# Nanobody edits at the E9imm peptide interface

The target was the E9imm peptide from Actinomycetes.

Target sequence: MGAVEMTRAEAVALVQRIMEADYASDDEVDGWLDRLDRALACPSGYVSDLIFWPPERELSADEVVGQALAYRPIAL

Starting nanobody, numbered sequentially like the target: QVQLVESGGGSVQAGGSLRLSCAASGKTSNIVAMGWFRQAPGKEREGVAALNVYGGGTYYADSVKGRFTVSLDNAKNTVYLQMNSLKPEDTALYYCAAEAYDDDEPVGIRKWDYWGQGTQVTVSA

Backbone model:
């Protein structure tokens, strides 16, 4: 697989669609979640956990993407 | 789309303390990391301290560990650098920087796109 490229707006929109259950099947949404995990450089299942099992409170789609991006360590 | 303004620089004797502030404005919801860099005369700019905005942790250069603390006040969109036990070697122009993603930017590339103008810290022996 080449680089998984997704803009911030595309990631937010896809998360929003998942939150609104705007998908045709479990297979479709599983594919979308996989794309999000890879594009945001997260472990498998991380974005799903933020959407469906948030640790403190329900997150907006924007917050889900921002929190997923913060998973990565910072190299100084 | 993001503006950064540093403050809190100045002169202090070795062993002293200073606290730098960096206020972010504009589209601050797009910021995922904020940090501090410094550049002394004749040297390359180096990373000092940084944090992930959404709870991902804090990071420090080895030369400042145990002496400097980076923190964030989300309500004020402000990152701080508490500098204790200052040494003459800490003398530098300190820059605030942010990693942020505009709507059209790919999310897979880490970058420090936004920078302040810098605030001078001078530590005398």
């Amino acid at each position: 697989m080449g680089a998984v490229e997704m803009t911030r707006a595309e990631a937010v929109a896809l998360v929003q669609r998942i939150m609104e259950a705007d998908y045709a099947s479990d297979d479709e949404v599983d594919g979308w979640l996989d794309r999000l995990d890879r594009a945001l450089a997260c472990p498998s299942g991380y974005v799903s956990d933020l959407i469906f099992w948030p640790p403190e409170r329900e997150l907006s789609a924007d917050e889900v993407v921002g929190q997923a991006l913060a998973y990565r360590p910072i190299a100084l | 789309q993001v503006q950064l303004v540093e403050s809190g620089g100045g002169s202090v004797q070795a062993g002293g303390s200073l606290r730098l502030s960096c206020a972010a404005s504009g589209k601050t919801s797009n910021i995922v990391a904020m940090g501090w860099f410094r550049q002394a005369p004749g040297k390359e700019r180096e990373g000092v301290a940084a944090l992930n905005v959404y709870g991902g942790g804090t990071y420090y250069a080895d030369s400042v560990k145990g002496r400097f603390t980076v923190s964030l006040d989300n309500a004020k969109n402000t990152v701080y650098l508490q500098m204790n036990s200052l040494k003459p070697e800490d003398t530098a122009l300190y820059y605030c920087a942010a990693e942020a993603y505009d709507d059209d930017e790919p999310v897979g590339i880490r970058k420090w796109d936004y920078w302040g103008q810098g605030t001078q810290v001078t530590v005398s022996a």

All structures and changes in binding described here were predicted by a computational model, not measured.

## The binder's loops at target Arg8 and Gly66 to Ile74

One would expect the Asn30Asp, Tyr54Thr and Asp104Thr variant to bind the target more weakly than the starting design. The binder's Tyr54, in CDR2, had packed on the target's helical Gly66 and Gln67, while Asn30 and Asp104 only grazed target Arg8 and Thr7. Threonine offers less packing surface than tyrosine, but without a reliable pose the cause remained open.

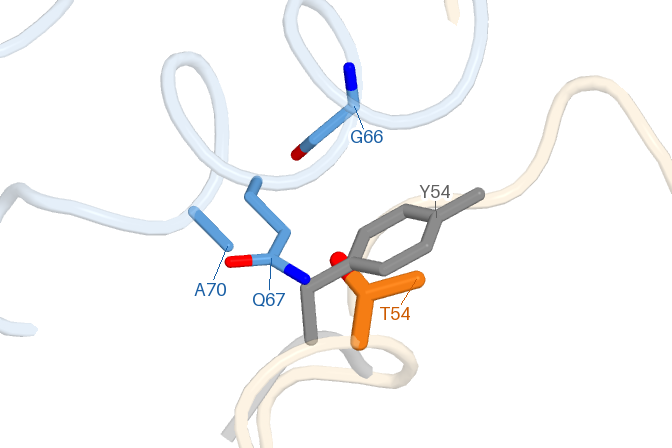
Tyr54Thr beside target Gly66, Gln67 and Ala70, with the old side chain gray, the new one orange and target residues blue. These views use one predicted model apiece and draw its polar contacts as dashes; the text goes by what most predictions agree on, which may be fewer bonds.

With Glu105Asp, Val107Gly and Arg110Gly in CDR3, the binder was predicted to bind far less readily. Its Val107 had packed against target Arg8, Ala39, Leu40 and Leu69, and its Arg110 had hydrogen-bonded to the backbone of target Arg72 and Pro73. The variant could not be placed confidently. Two glycines would remove those side chains and loosen the loop, a plausible explanation.

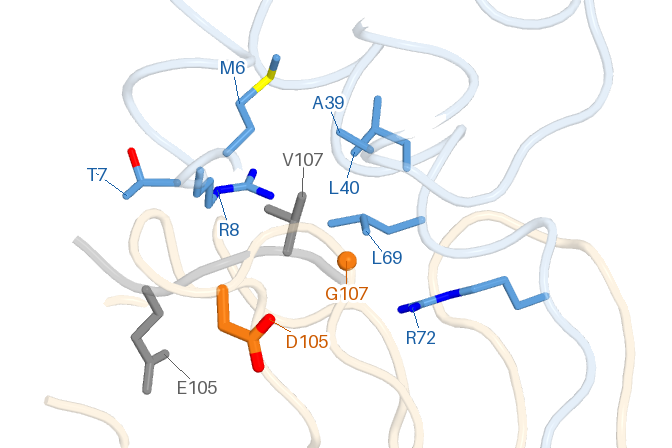
Val107Gly and Glu105Asp, laid onto the earlier design's pose, near target Met6, Arg8, Leu40 and Leu69.

Leu51Ile, Tyr54Thr and Glu105Arg together yielded a predicted binder about equivalent to the starting design, which remained the best design so far. The binder's Ile51 still only brushed target Ile74, and Thr54 gave up most of the tyrosine's packing. Arg105 kept the backbone hydrogen bond to target Arg8 despite the charge reversal, suggesting that this position worked mainly through its main chain.

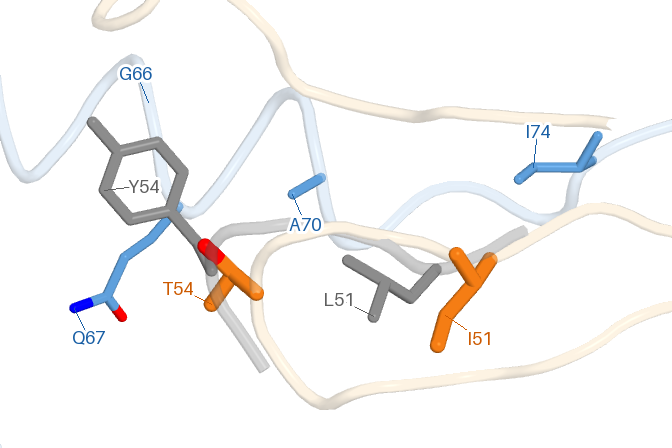
Tyr54Thr and Leu51Ile with target Gly66, Gln67, Ala70 and Ile74.

Compared with the best design so far, the binder carrying Val32Pro, Gly56Lys and Gly108Leu showed a loss of predicted affinity. Its Val32, in CDR1, had rested on target Leu69, while both glycines lay at the fringe of the interface. All three edits restrict backbone freedom and might have reshaped the loops, but no dependable pose emerged to show it.

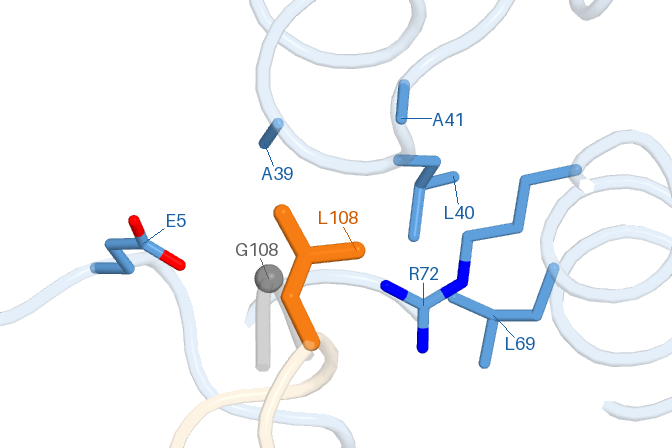
Gly108Leu near target Ala39, Leu40, Ala41 and Arg72.

The Tyr59Arg, Tyr101Leu and Val107His variant was expected to bind more weakly. The binder's Tyr59 had covered target Pro73 and Ile74, and Tyr101 had packed on target Arg8 and Leu69 while hydrogen-bonding to Arg72. The new arrangement was uncertain, though a larger, polar histidine could be a poor match for the mostly nonpolar site that Val107 had filled.

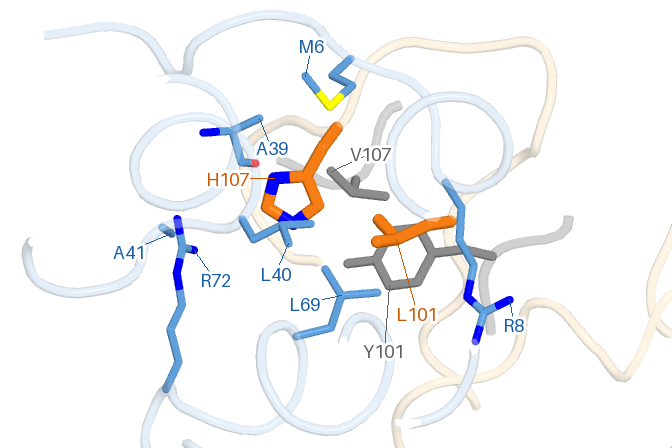
Val107His and Tyr101Leu among target Arg8, Ala39, Leu40, Leu69 and Arg72.

Given Asn52Thr, Tyr54Phe and Val107Gly, the binder was predicted to engage the target far less readily. Its Asn52 had hydrogen-bonded to the backbone of target Ala70 and Arg72, and phenylalanine retained the ring at 54. No trustworthy pose was found. This second large drop involving Val107Gly pointed to the valine's packing, although the edit was not isolated.

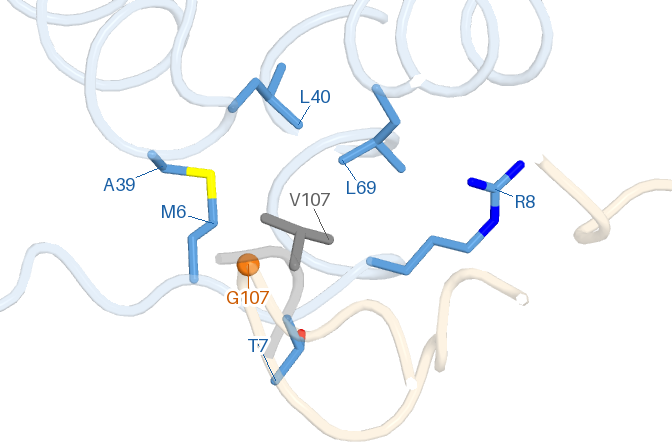
Val107Gly, laid onto the earlier design's pose, facing target Met6, Arg8, Ala39, Leu40 and Leu69.

## Target Arg72 and its surroundings

Glu105Asp, Arg110Glu and Lys111Asp, applied to the starting binder, left predicted binding about the same. The binder's Glu110 replaced a like-charge pairing with a salt bridge to target Arg72, but lost the arginine's hydrogen bonds to the target backbone, so the effects may have cancelled. Asp105 kept its backbone bond to target Arg8, and position 111 made no lasting contact either way.

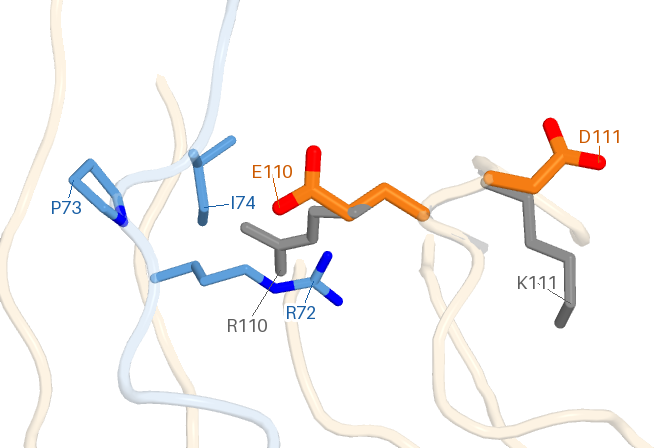
Arg110Glu and Lys111Asp near target Arg72, Pro73 and Ile74.

Against the best design so far, the binder carrying Leu51Tyr, Tyr59Arg and Tyr101Phe lost predicted affinity. Phenylalanine at binder position 101 lacks the hydroxyl to bond with target Arg72, and arginine at 59 would bring positive charge toward the loop bearing that residue. Either could have mattered, as could the added bulk at 51, but the pose was unresolved.

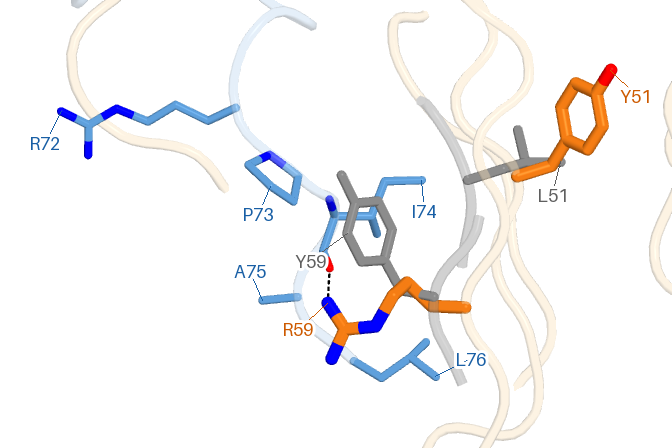
Tyr59Arg and Leu51Tyr beside the target loop from Arg72 to Leu76.

One would expect the Gly57Arg, Gly108Leu and Arg110Thr variant to bind about as tightly as the best design so far. The binder's Leu108 added packing on target Ala39, Leu40 and Ala41, while Arg57 only skimmed target Tyr71. Thr110 made a hydrogen bond to target Arg72 in place of the arginine's broader contacts. Gains and losses may have balanced.

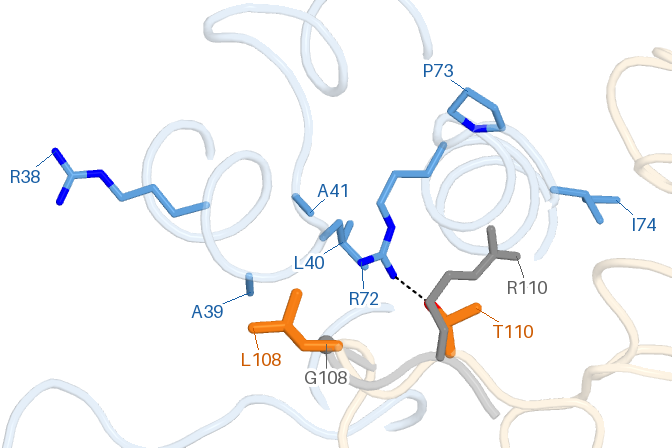
Gly108Leu and Arg110Thr with target Ala39, Leu40, Ala41 and Arg72.

## Target Thr7 to Ala9 and the neighboring contacts

With Leu51Ala, Asp103Gly and Arg110Ile, the binder was predicted to bind less readily. Its Asp103 had used its backbone to hydrogen-bond with target Thr7 and Ala9, and had packed on Ala9. Isoleucine at 110 cannot make side-chain hydrogen bonds, and alanine at 51 might leave CDR2 less well supported. Lacking a credible pose, these possibilities could not be separated.

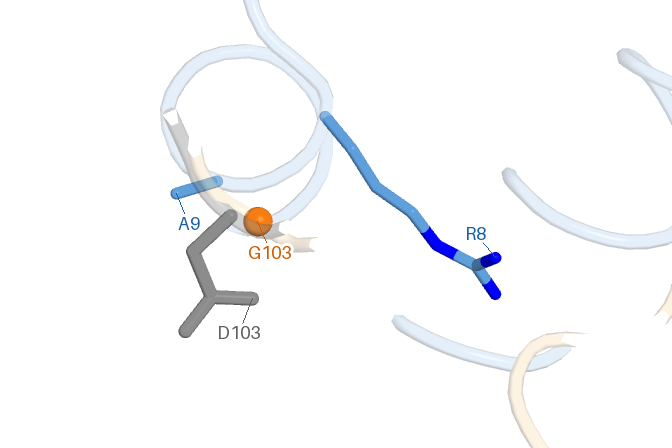
Asp103Gly beside target Arg8 and Ala9.

Asp103Tyr alone yielded a binder modelled as equivalent to the best design so far. The tyrosine made backbone hydrogen bonds with target Arg8 and Ala9, packed on both, and reached target Asp62 with packing and a hydrogen bond. Meanwhile, binder Val32 lost its packing on target Leu69, and binder Tyr101 traded packing on target Arg8 for a backbone bond. The larger residue apparently redistributed contacts without net benefit.

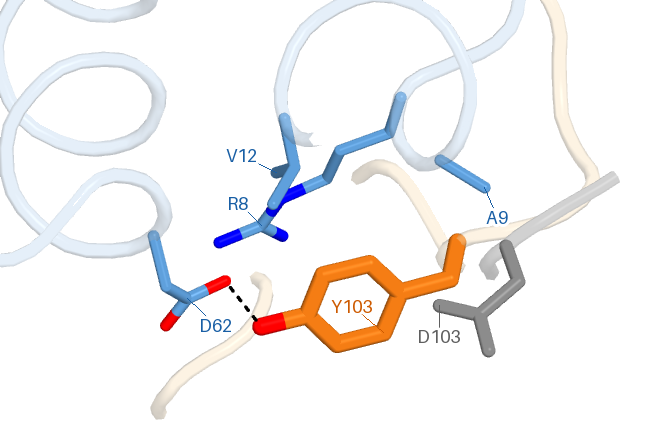
Asp103Tyr with target Arg8, Ala9, Val12 and Asp62.

The binder carrying Asn30Asp, Leu51Ser and Glu105Ile showed a large loss of predicted affinity and had no well-defined pose. Its Asn30 and Leu51 had hardly met the target, and Glu105 had bonded to target Arg8 through the backbone, so the old contacts did not explain the drop. A polar serine at 51 or a branched isoleucine at 105 might have disturbed the binder's own shape.

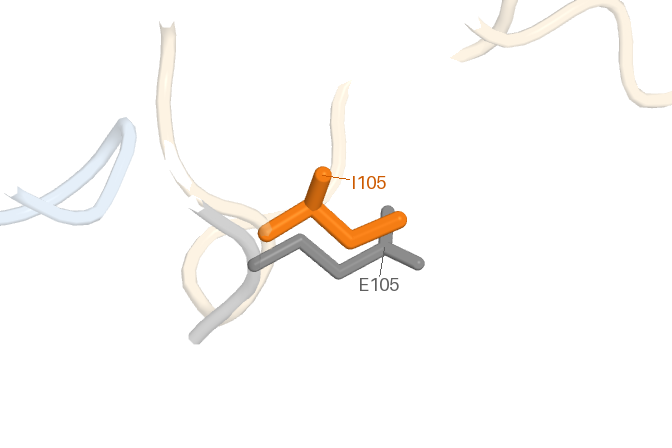
Glu105Ile, with no target residue close enough to be drawn.

The Asn52Asp, Tyr54Phe and Asp103Gly variant was expected to bind about as tightly as the best design so far. Binder Asp52 lost the hydrogen bonds to the target backbone, Gly103 nearly disengaged, and Glu105 lost its bond to target Arg8. Possibly in compensation, Phe54 extended its packing to target Glu63, Tyr59 reached target Leu76, and the Gly108 backbone bonded to target Arg72.

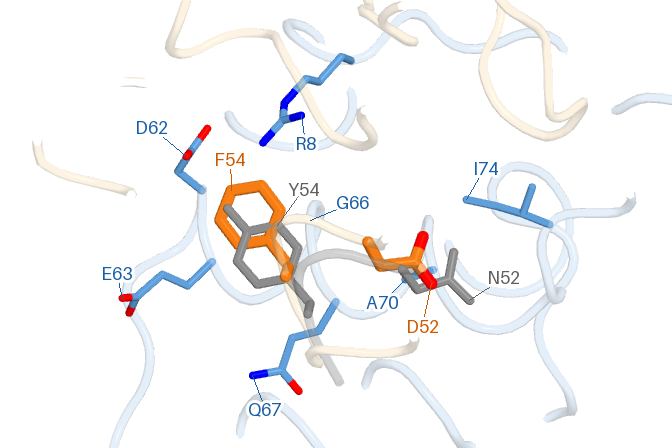
Tyr54Phe and Asn52Asp with target Glu63, Gly66, Gln67, Ala70 and Ile74.

After Asn52Ser, Asp102Glu and Arg110Lys, the binder was predicted to bind much as before. Its Ser52 kept only faint contact with target Ala70 and Ile74, again suggesting that the asparagine's hydrogen bonds were dispensable. Lys110 still packed on target Arg72 but bonded to the backbone of target Leu69 instead, and Glu102 stayed peripheral.

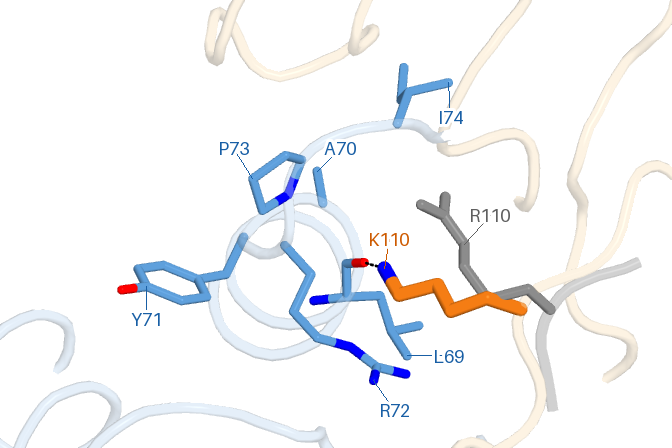
Arg110Lys beside target Leu69, Arg72 and Pro73.

## The target's N-terminus, Ala39 and Ile74

Gly108Leu, applied alone, yielded a binder of about equal predicted strength. Where the binder's glycine had grazed target Ala39 and Arg72, leucine packed on target Val4 and Ala39. There was evidently room for a hydrophobic side chain here, but no apparent reward. The starting sequence remained the best design so far.

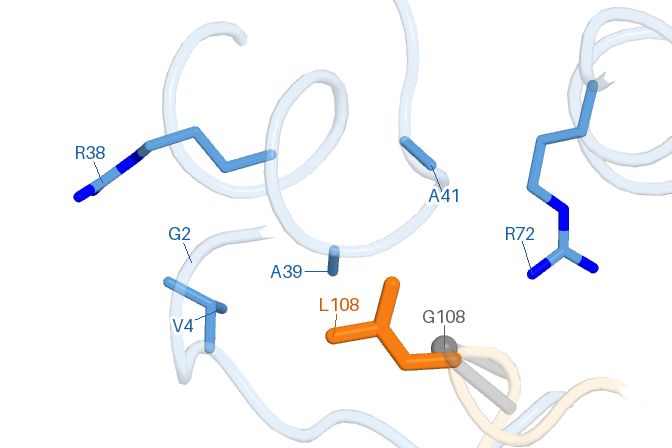
Gly108Leu near target Val4, Ala39 and Arg72.

Compared with that design, the binder carrying Ala33Leu, Tyr59Glu and Glu105Asp showed a gain in predicted affinity, and all three edits were carried forward. Binder Leu33 packed on target Ile74, which alanine had scarcely reached, while binder Ala50 and Asn52 lost their packing there. Glu59 packed on target Ile74 and Leu76 rather than Pro73 and Ile74, and Asp105 kept its backbone bond to target Arg8.

The binder's Tyr101 also gained a backbone bond to target Arg8, and its Val32 and Val107 picked up target Ala70 and Met6, respectively. Better nonpolar cover for Ile74 was a plausible cause, but no edit could be credited individually.

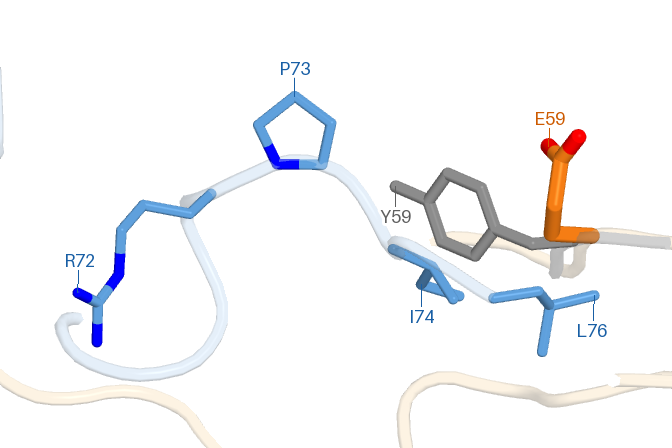
Tyr59Glu beside target Arg72, Pro73, Ile74 and Leu76.

One would expect the Pro106Asp variant to bind more tightly than this new best design, and the edit was kept. The binder's proline had lightly touched target Val4, Met6 and Thr7. Aspartate sat near the like charge of target Glu5, so the contacts did not explain the gain. Removing proline may have freed CDR3 to settle more favorably.

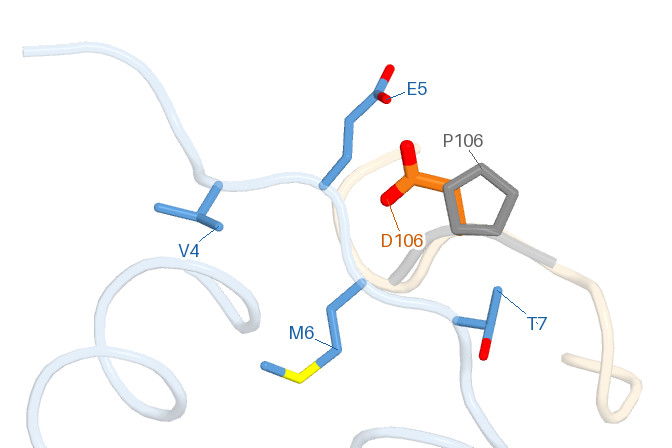
Pro106Asp alongside target Val4, Glu5, Met6 and Thr7.

## Target Arg8 and the Gly66 to Ala70 helix

With Tyr54Phe, Tyr101Pro and Asp103Glu added, the binder was predicted to bind more readily and became the best design so far. Its Phe54 preserved the packing on target Gly66, Gln67 and Ala70. Pro101 kept a backbone bond to target Arg8 and packing on Leu69, but gave up packing on Arg8 and the hydrogen bond to Arg72. Glu103 retained backbone bonds with target Arg8 and Ala9, though not the packing on Ala9.

Binder Asn30 now packed on and bonded to target Arg8, and binder Arg110 gained a bond to the backbone of target Arg72. Proline may have stiffened CDR3 and made room for Asn30, though the three edits were not separated.

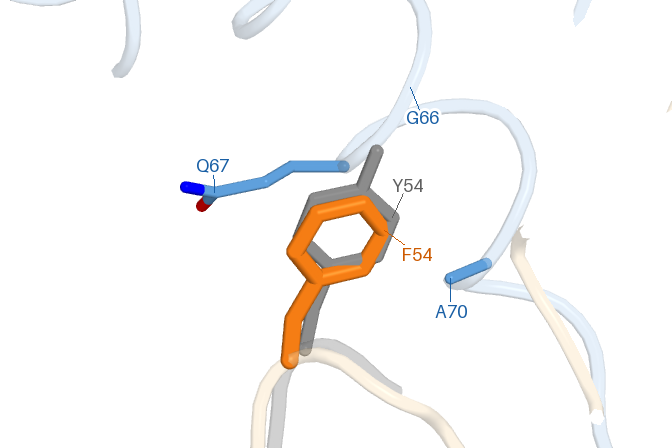
Tyr54Phe against target Gly66, Gln67 and Ala70.

Asp102Asn, applied to this binder, yielded a predicted equivalent and was not kept. Both side chains only brushed target Arg8, suggesting that the charge at binder position 102 mattered little. Binder Val107 lost a backbone hydrogen bond to target Arg72 without evident cost.

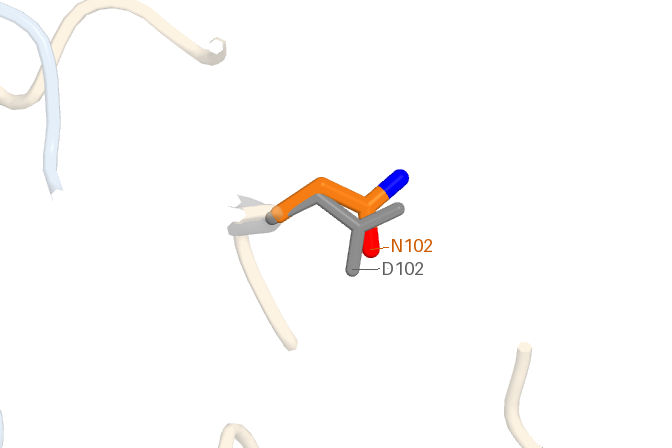
Asp102Asn, with no target residue near enough to be drawn.

## What the predictions favor at this interface

The overall best design carried Ala33Leu, Tyr54Phe, Tyr59Glu, Tyr101Pro, Asp103Glu, Glu105Asp and Pro106Asp. It was predicted to bind far better than the start, with moderate confidence in the modelled interface.

Final sequence: QVQLVESGGGSVQAGGSLRLSCAASGKTSNIVLMGWFRQAPGKEREGVAALNVFGGGTEYADSVKGRFTVSLDNAKNTVYLQMNSLKPEDTALYYCAAEAPDEDDDVGIRKWDYWGQGTQVTVSA

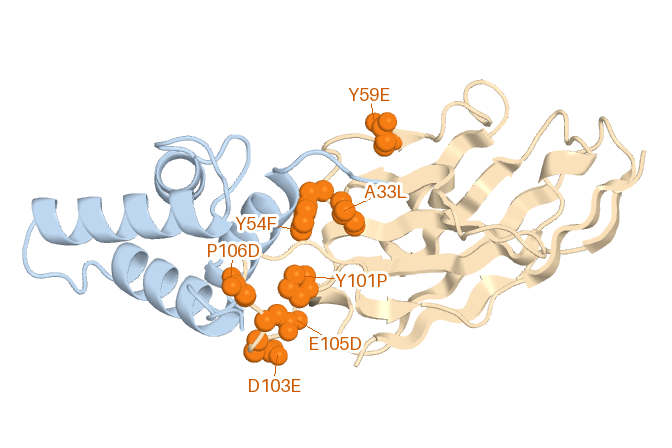
The final complex, with the target pale blue, the binder pale orange and the side chains that differ from the start as orange spheres.

The predictions favor a CDR3 whose backbone at 101, 103, 105 and 107 hydrogen-bonds to target Met6, Arg8 and Ala9. Loop shape seemed more important here than extra side-chain contacts. Aspartate in place of binder Pro106 was the only isolated improvement, while added bulk at 103 or 108 brought nothing alone.

They also favor compact nonpolar packing: binder Val107 against target Met6, Arg8, Ala39, Leu40 and Leu69, with Val32 and Pro101 also on Leu69. The best design placed Leu33 and Glu59 on target Ile74 and an aromatic ring at 54 on the target helix, although threonine was tolerated there in one combination. Near target Arg72, binder position 110 accepted arginine, lysine, glutamate or threonine, suggesting a need for polarity more than a particular charge.

The predictions argue most against glycine or histidine at binder position 107. Arginine at 59, aspartate at 30, glycine or isoleucine at 110, and tyrosine, alanine or serine at 51 also appeared only in variants predicted to bind more weakly. Each came with other edits, so these are cautions rather than established causes.